# Nanobody variants against a Rhizobium DUF6894 domain-containing protein

The target is a DUF6894 domain-containing protein from Rhizobium.

Target sequence: MSKFYFKTNDNDGTWPGDSSFEFPTLMTAIEQAKKVLAEMAMDGIPDGNGRELSVEVENNDHQAVVVVSLVLNVEYMAPS

Starting nanobody, numbered sequentially: QVQLQESGGGLVQAGGSLRLSCAASGSTFIIFLMGWYRQAPGKEREFVAGIRLFGRTDYADSVKGRFTISRDNAKNTVYLQMNSLKPEDTAVYYCAVGIISNPLGPFSPESDYDYWGQGTQVTVSS

A model of the two together, with the target as the first chain:
Amino acid sequence: MSKFYFKTNDNDGTWPGDSSFEFPTLMTAIEQAKKVLAEMAMDGIPDGNGRELSVEVENNDHQAVVVVSLVLNVEYMAPS
Amino acid sequence: QVQLQESGGGLVQAGGSLRLSCAASGSTFIIFLMGWYRQAPGKEREFVAGIRLFGRTDYADSVKGRFTISRDNAKNTVYLQMNSLKPEDTAVYYCAVGIISNPLGPFSPESDYDYWGQGTQVTVSS
Repeated sequence: MSKFYFKTNDNDGTWPGDSSFEFPTLMTAIEQAKKVLAEMAMDGIPDGNGRELSVEVENNDHQAVVVVSLVLNVEYMAPS
Repeated sequence: QVQLQESGGGLVQAGGSLRLSCAASGSTFIIFLMGWYRQAPGKEREFVAGIRLFGRTDYADSVKGRFTISRDNAKNTVYLQMNSLKPEDTAVYYCAVGIISNPLGPFSPESDYDYWGQGTQVTVSS
């Protein structure tokens, strides 16, 4: 088990990441971070073309080791 | 194993207020859903309020405008502020938490909650 912290960047603010989570591997922490990102998107998808939501995964020393993110893009297609 | 400890129940006169708290301990998982249910004697347990990780909420119609759910993610704690209490609110109140992310899902199905508290009695006298 290793300790990780999550910090979020969303439309409404940053989840402070002052609670730690213990997961058996970094891969497990990444899968949890993806689920947090899905919860963020349901609270508000990115509000502009090319805007980003993200979750930063930090190790026990508060060093960023992974960022998972979503970017919304809208592309209008011309008739062929 | 997640353990849930409710507090804040008691006896109150109609029109009064109570604030329930429920702290989750022993969890190494993210708690995506927290909620409150209640059960009066001889009745089925019913949904009261639910809150998702970043604050989306849902309420039973019978409590909208009177009850407010909130959560403190750093403490893994959910709260229920109950105002304008009525004798009909008398019940055992249970907190419950879900560790499965289902952000498109409803708040009220009991099957979405993986761990349940022991309950705290709320009694509203007329």

All structures and binding outcomes described here are computed predictions, not experimental measurements.

## R52D/L53I/F54S

In the nanobody's CDR2, R52 forms a salt bridge with target E39, L53 rests against target W15 and V36, and F54 covers target V36, E39 and M40. With all three replaced, predicted binding is greatly reduced, and no reliable pose emerges. Aspartate would likely repel E39 and serine would give up the ring's hydrophobic surface, although neither effect is isolated.

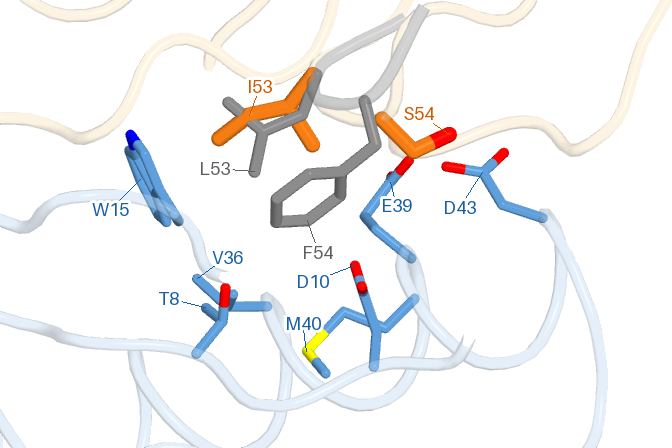
F54S and L53I, laid onto the parent's pose near target W15, V36, E39 and M40, with old side chains in gray, new ones in orange and target residues in blue. Dashes in these pictures mark polar contacts in a single prediction; the text follows the consensus of the predictions, so the two can differ.

## G98S

G98, in CDR3, makes no steady contact with the target. Predicted binding is improved by the edit, and this variant becomes the parent. S98 also stays off the target, but new contacts appear elsewhere: binder I30 with target W15, binder F54 with target D10, and framework N73 with target T14. Serine may act indirectly, by restricting a flexible backbone and adjusting how the loops sit.

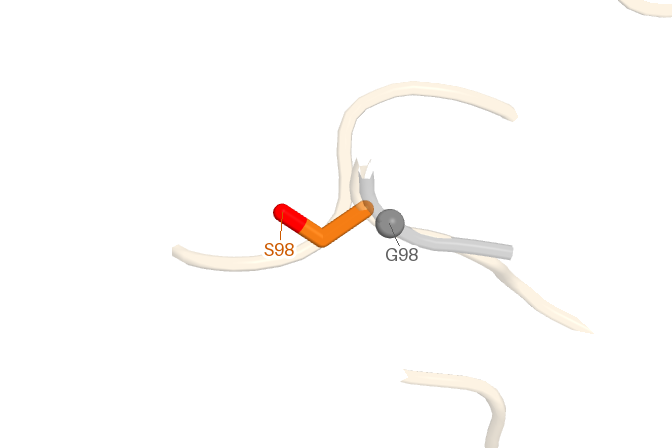
G98S, with no target residue close enough to be drawn.

## F32N/L53I/P103V

F32, in CDR1, lies against target K35, V36 and E39, while L53 meets target W15 and V36. P103, in CDR3, contacts target A38, E39 and M42. The combination is predicted to be strongly deleterious and cannot be placed with confidence. Losing an aromatic ring and a rigid proline could both loosen the fit against the target helix.

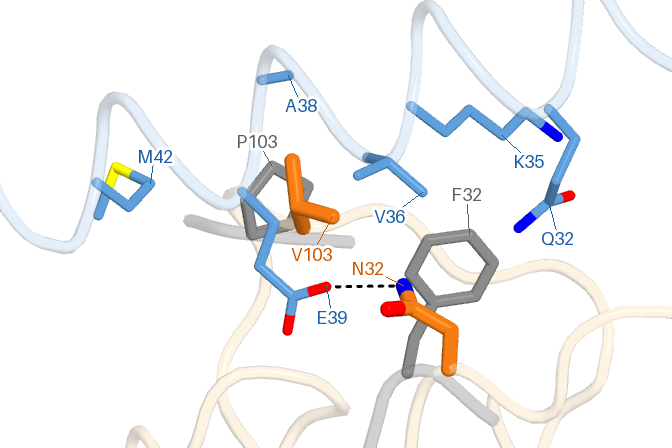
F32N and P103V beside target K35, V36, A38, E39 and M42.

## I100S

I100, in CDR3, has no persistent target contact. Predicted binding is essentially unchanged, and the edit is not kept. The S100 backbone hydrogen-bonds to target K35, and binder R56 gains a salt bridge with target E39. However, binder F54, N73 and S101 lose their packing against target D10, T14 and K35, respectively, so gains and losses may cancel.

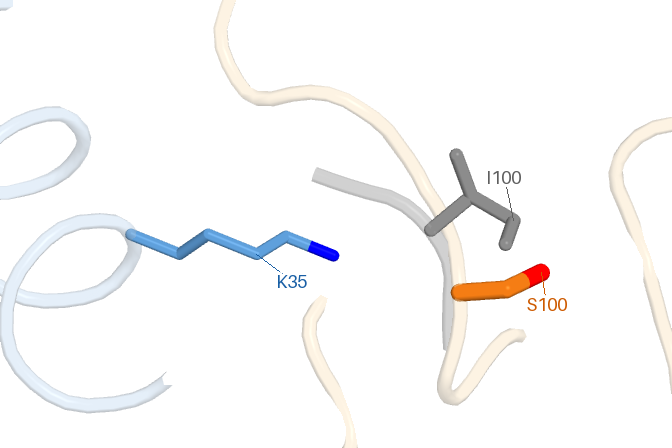
I100S beside target K35.

## T28S

Binder T28, in CDR1, sits against E22 on a target strand. The edit is predicted to be neutral, so the parent stays. S28 only grazes target M1, E22 and F23, while neighboring binder S27 gains a backbone-to-backbone hydrogen bond with E22. That bond may offset the packing lost with threonine's methyl group.

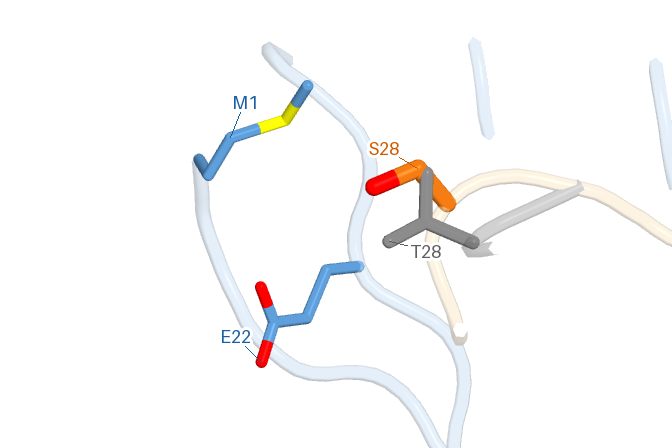
T28S near target M1 and E22.

## I99V

I99 is another CDR3 residue without a steady target contact. The valine variant is a poorer predicted binder and is set aside. V99 makes no steady contact either, and binder F54 loses target D10. These contacts do little to explain the result.

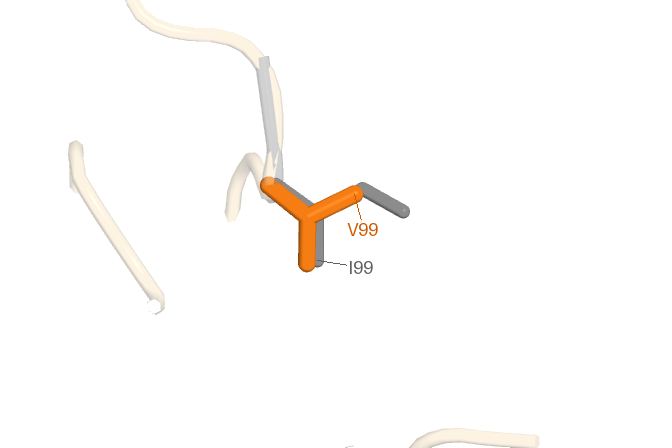
I99V, with no target residue near enough to be shown.

## T28R

This edit replaces binder T28, which contacts target E22, with a long, positively charged side chain. Predicted binding is reduced. R28 forms no salt bridge with E22 and only brushes the target's F23, P24 and T28. Binder F29 and I30 gain contacts with target Q32, but I30 loses target W15, and binder F54 loses target D10 and D43. The larger residue appears to shift the nanobody into a less favorable position.

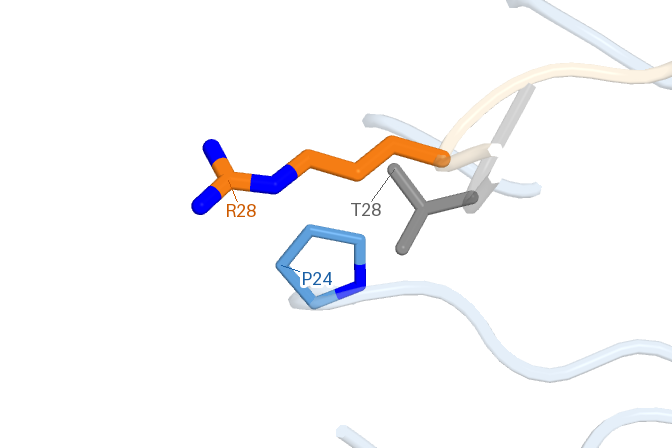
T28R near target P24, with the parent laid onto the new pose.

## R56Y

In the parent, R56 of CDR2 lies against target M42 and D43. Tyrosine here is predicted to be strongly deleterious. Y56 keeps M42 but not D43, and the salt bridge between binder R52 and target E39 disappears. CDR1 also changes, losing contacts with target E22 and W15 while gaining M1 and Q32. This acidic stretch of helix probably favors a flexible, positive side chain over a neutral ring.

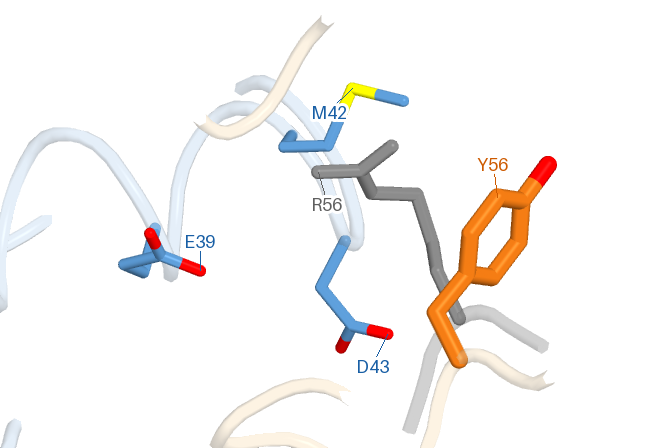
R56Y beside target E39, M42 and D43.

## I99V/I100S/S101A

Binder I99 and I100 make no steady target contact, whereas S101 packs against target K35 and hydrogen-bonds to target E39. The variant is a better predicted binder and becomes the parent. The backbones of S100 and A101 both hydrogen-bond to K35, which V99 just reaches. Binder F32 gains target Q32, although binder P103 loses target M42, among other shifts.

Smaller side chains may let the CDR3 backbone settle against K35. Alone, I99V is predicted to be deleterious and I100S neutral, so the gain could come from S101A or from the edits acting together.

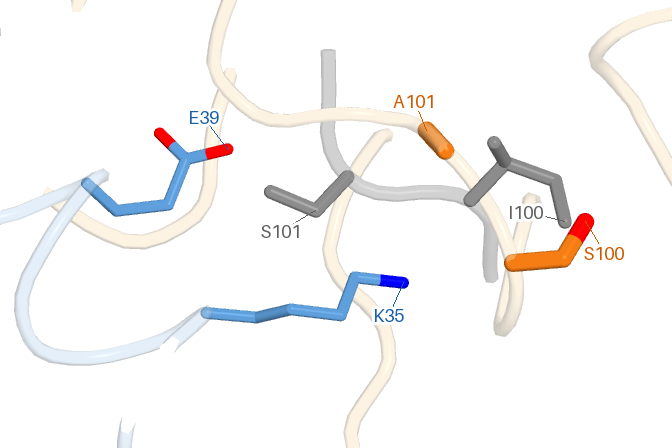
S101A and I100S beside target K35 and E39.

## F54M/R56F/A101T

Binder F54 now contacts target T14, V36, E39 and M40. R56 forms a salt bridge with target E39 and touches M42 and D43, and the A101 backbone bonds to target K35. Predicted binding is sharply reduced, with no dependable pose. Phenylalanine removes the charge at position 56, as tyrosine does, but the loss of the F54 ring or crowding by threonine may also contribute.

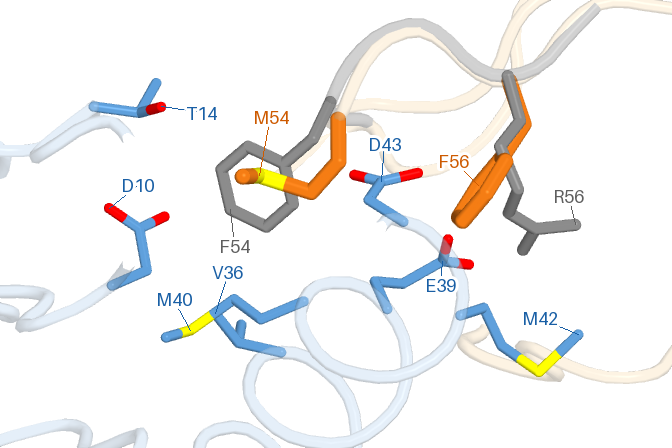
F54M and R56F, laid onto the parent's pose near target V36, E39, M40, M42 and D43.

## V99G/L104N/D112E

All three positions lie in CDR3: V99 grazes target K35, L104 contacts target M42, and D112 has no steady target partner. Together the edits are predicted to be beneficial, and they are carried forward. G99 still only grazes K35, and neither N104 nor E112 holds a target contact. Binder I30 gains target V36 and binder N73 regains target T14, while binder F29 and F32 lose target M1 and E39, respectively. The edited residues' contacts do not explain the gain, which may reflect a change in loop shape.

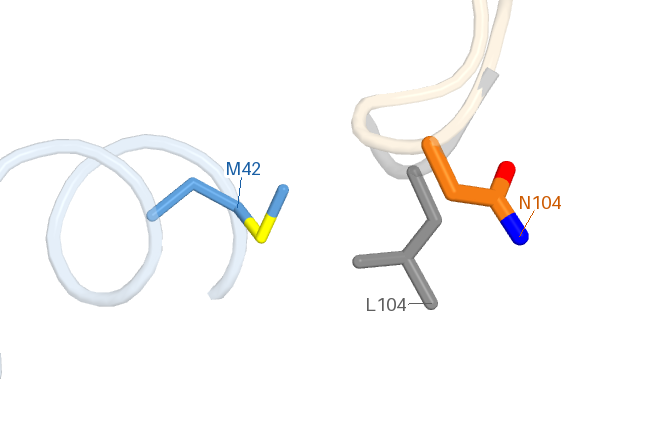
L104N near target M42.

## F29T/F32T/P103Q

Binder F29 lightly touches target F21. F32 lies against target Q32, K35 and V36, and P103 against target K35, A38 and E39. This variant is a much poorer predicted binder, and its placement is uncertain. Polar residues replace nonpolar rings at every edited site, plausibly weakening the packing along the helix.

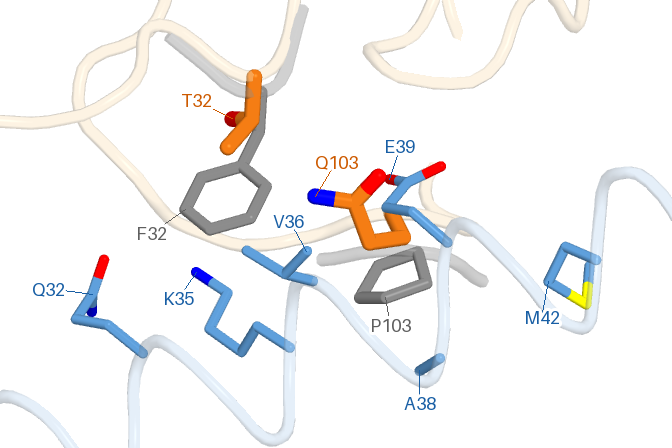
P103Q and F32T, laid onto the parent's pose near target Q32, K35, V36, A38 and E39.

## I30T/L53W/F54I

Binder I30 occupies a hydrophobic patch formed by target F6, W15, F21, F23 and V36. L53 meets target W15, V36 and E39, and F54 spans target T14, V36, E39, M40 and D43. Predicted binding is greatly reduced, and the model finds no convincing pose. Threonine may be too polar for the patch, tryptophan too bulky beside W15, or isoleucine too compact to replace the ring.

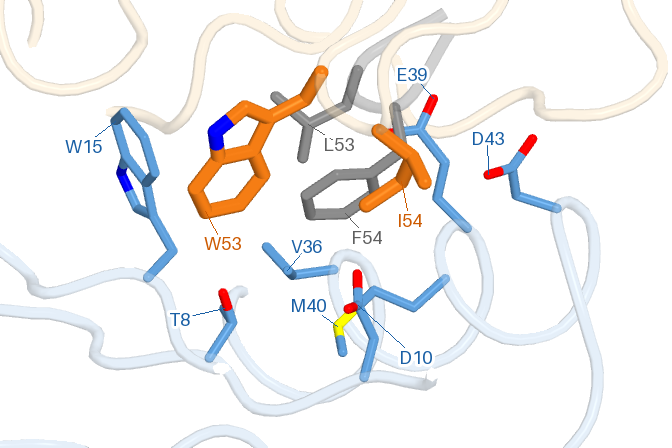
F54I and L53W near target W15, V36, E39 and M40.

## F54K/R56N/S100E

Binder F54 covers the surface around target V36 and M40, R56 pairs with target E39 and touches M42, and the S100 backbone bonds to target K35. The set is predicted to be strongly deleterious, leaving no reliable pose. Although lysine and glutamate might appear to complement E39 and K35, any such benefit probably cannot make up for losing both the ring and the arginine.

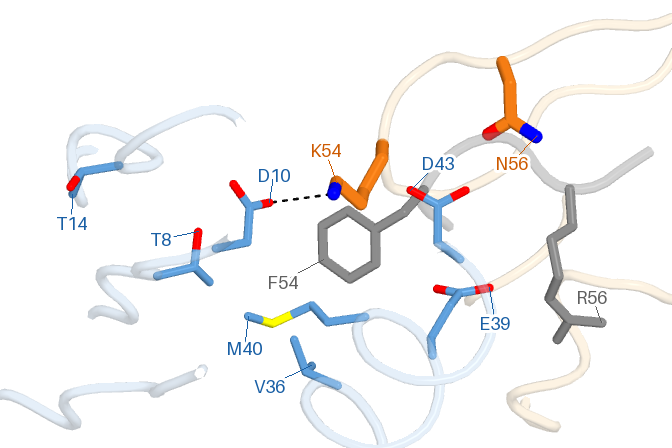
F54K and R56N near target V36, E39, M40 and D43.

## I30W/F54Y/S100M

These edits enlarge binder I30 in the target's aromatic patch, F54 over target V36 and M40, and S100 beside target K35. The result is a far poorer predicted binder without a well-defined pose. Crowding is a plausible cause, particularly from tryptophan at position 30, but the edits cannot be separated.

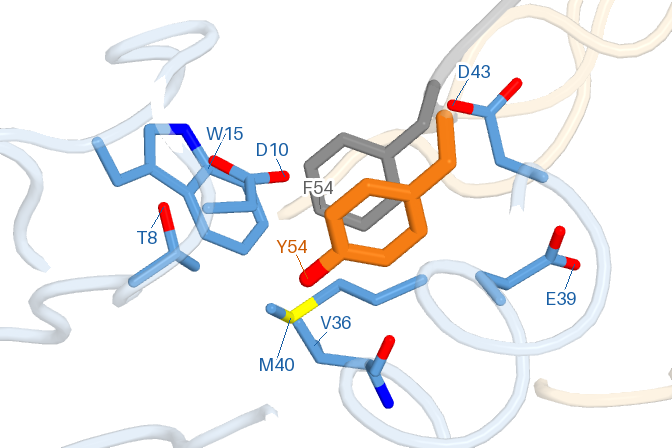
F54Y, laid onto the parent's pose near target W15, V36, E39 and M40.

## F54Y/S100N/P103K

Binder F54 contacts the target helix and T14, while S100 bonds to target K35 and P103 rests on target K35, A38 and E39. Predicted binding is severely reduced, and no pose is trustworthy. Lysine removes proline's backbone constraint and brings a positive charge near K35. The tyrosine hydroxyl may also fit poorly, though F54Y is never tested alone.

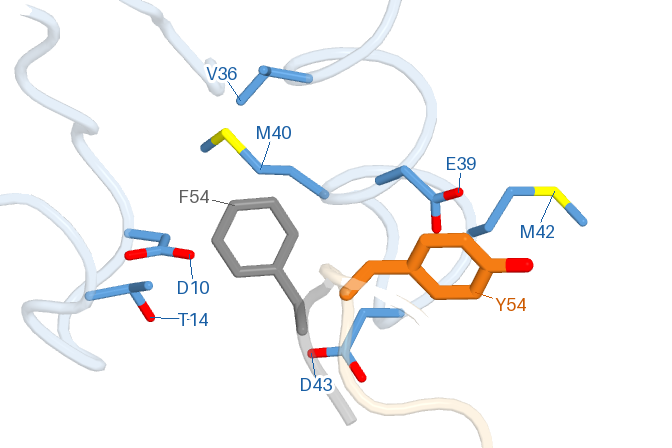
F54Y, laid onto the parent's pose near target T14, V36, E39, M40 and D43.

## The final design and what the predictions favor

The best design is the V99G/L104N/D112E variant, which differs from the start by G98S/I99G/I100S/S101A/L104N/D112E, all in CDR3. It is a far better predicted binder than the starting nanobody, and its interface is modelled with confidence.

Final sequence: QVQLQESGGGLVQAGGSLRLSCAASGSTFIIFLMGWYRQAPGKEREFVAGIRLFGRTDYADSVKGRFTISRDNAKNTVYLQMNSLKPEDTAVYYCAVSGSANPNGPFSPESEYDYWGQGTQVTVSS

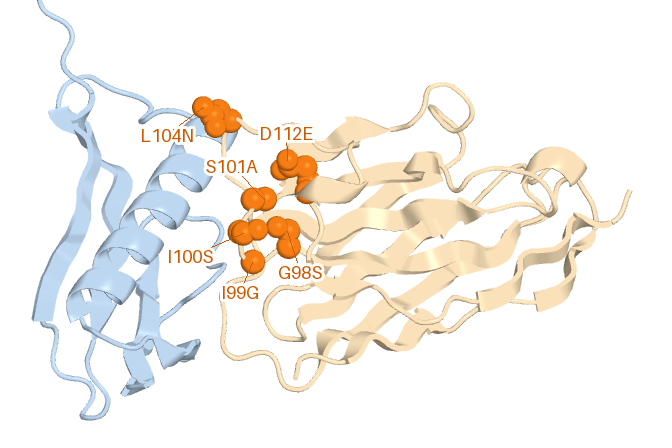
The final complex, with the target in pale blue, the binder in pale orange and side chains that differ from the start as orange spheres.

The predictions favor a hydrophobic center with positive charge alongside. Binder I30 supplies an aliphatic side chain for the target's F6, W15, F21 and F23 patch, and binder F32, L53 and F54 surround target V36. Binder P103 lies against the same helix at A38. Every variant that alters these residues has much lower predicted binding, though each carries several edits, so individual requirements remain inferences.

Arginines at binder positions 52 and 56 pair with target E39, with the most direct evidence at position 56. Small residues at binder positions 100 and 101 appear to suit backbone hydrogen bonding to target K35. Serine is favored over glycine at binder position 98 despite making no steady contact, and threonine or serine serves at binder position 28 near target E22.

The predictions argue against arginine at position 28, an aromatic ring in place of R56, and combinations that make the hydrophobic center more polar or more crowded.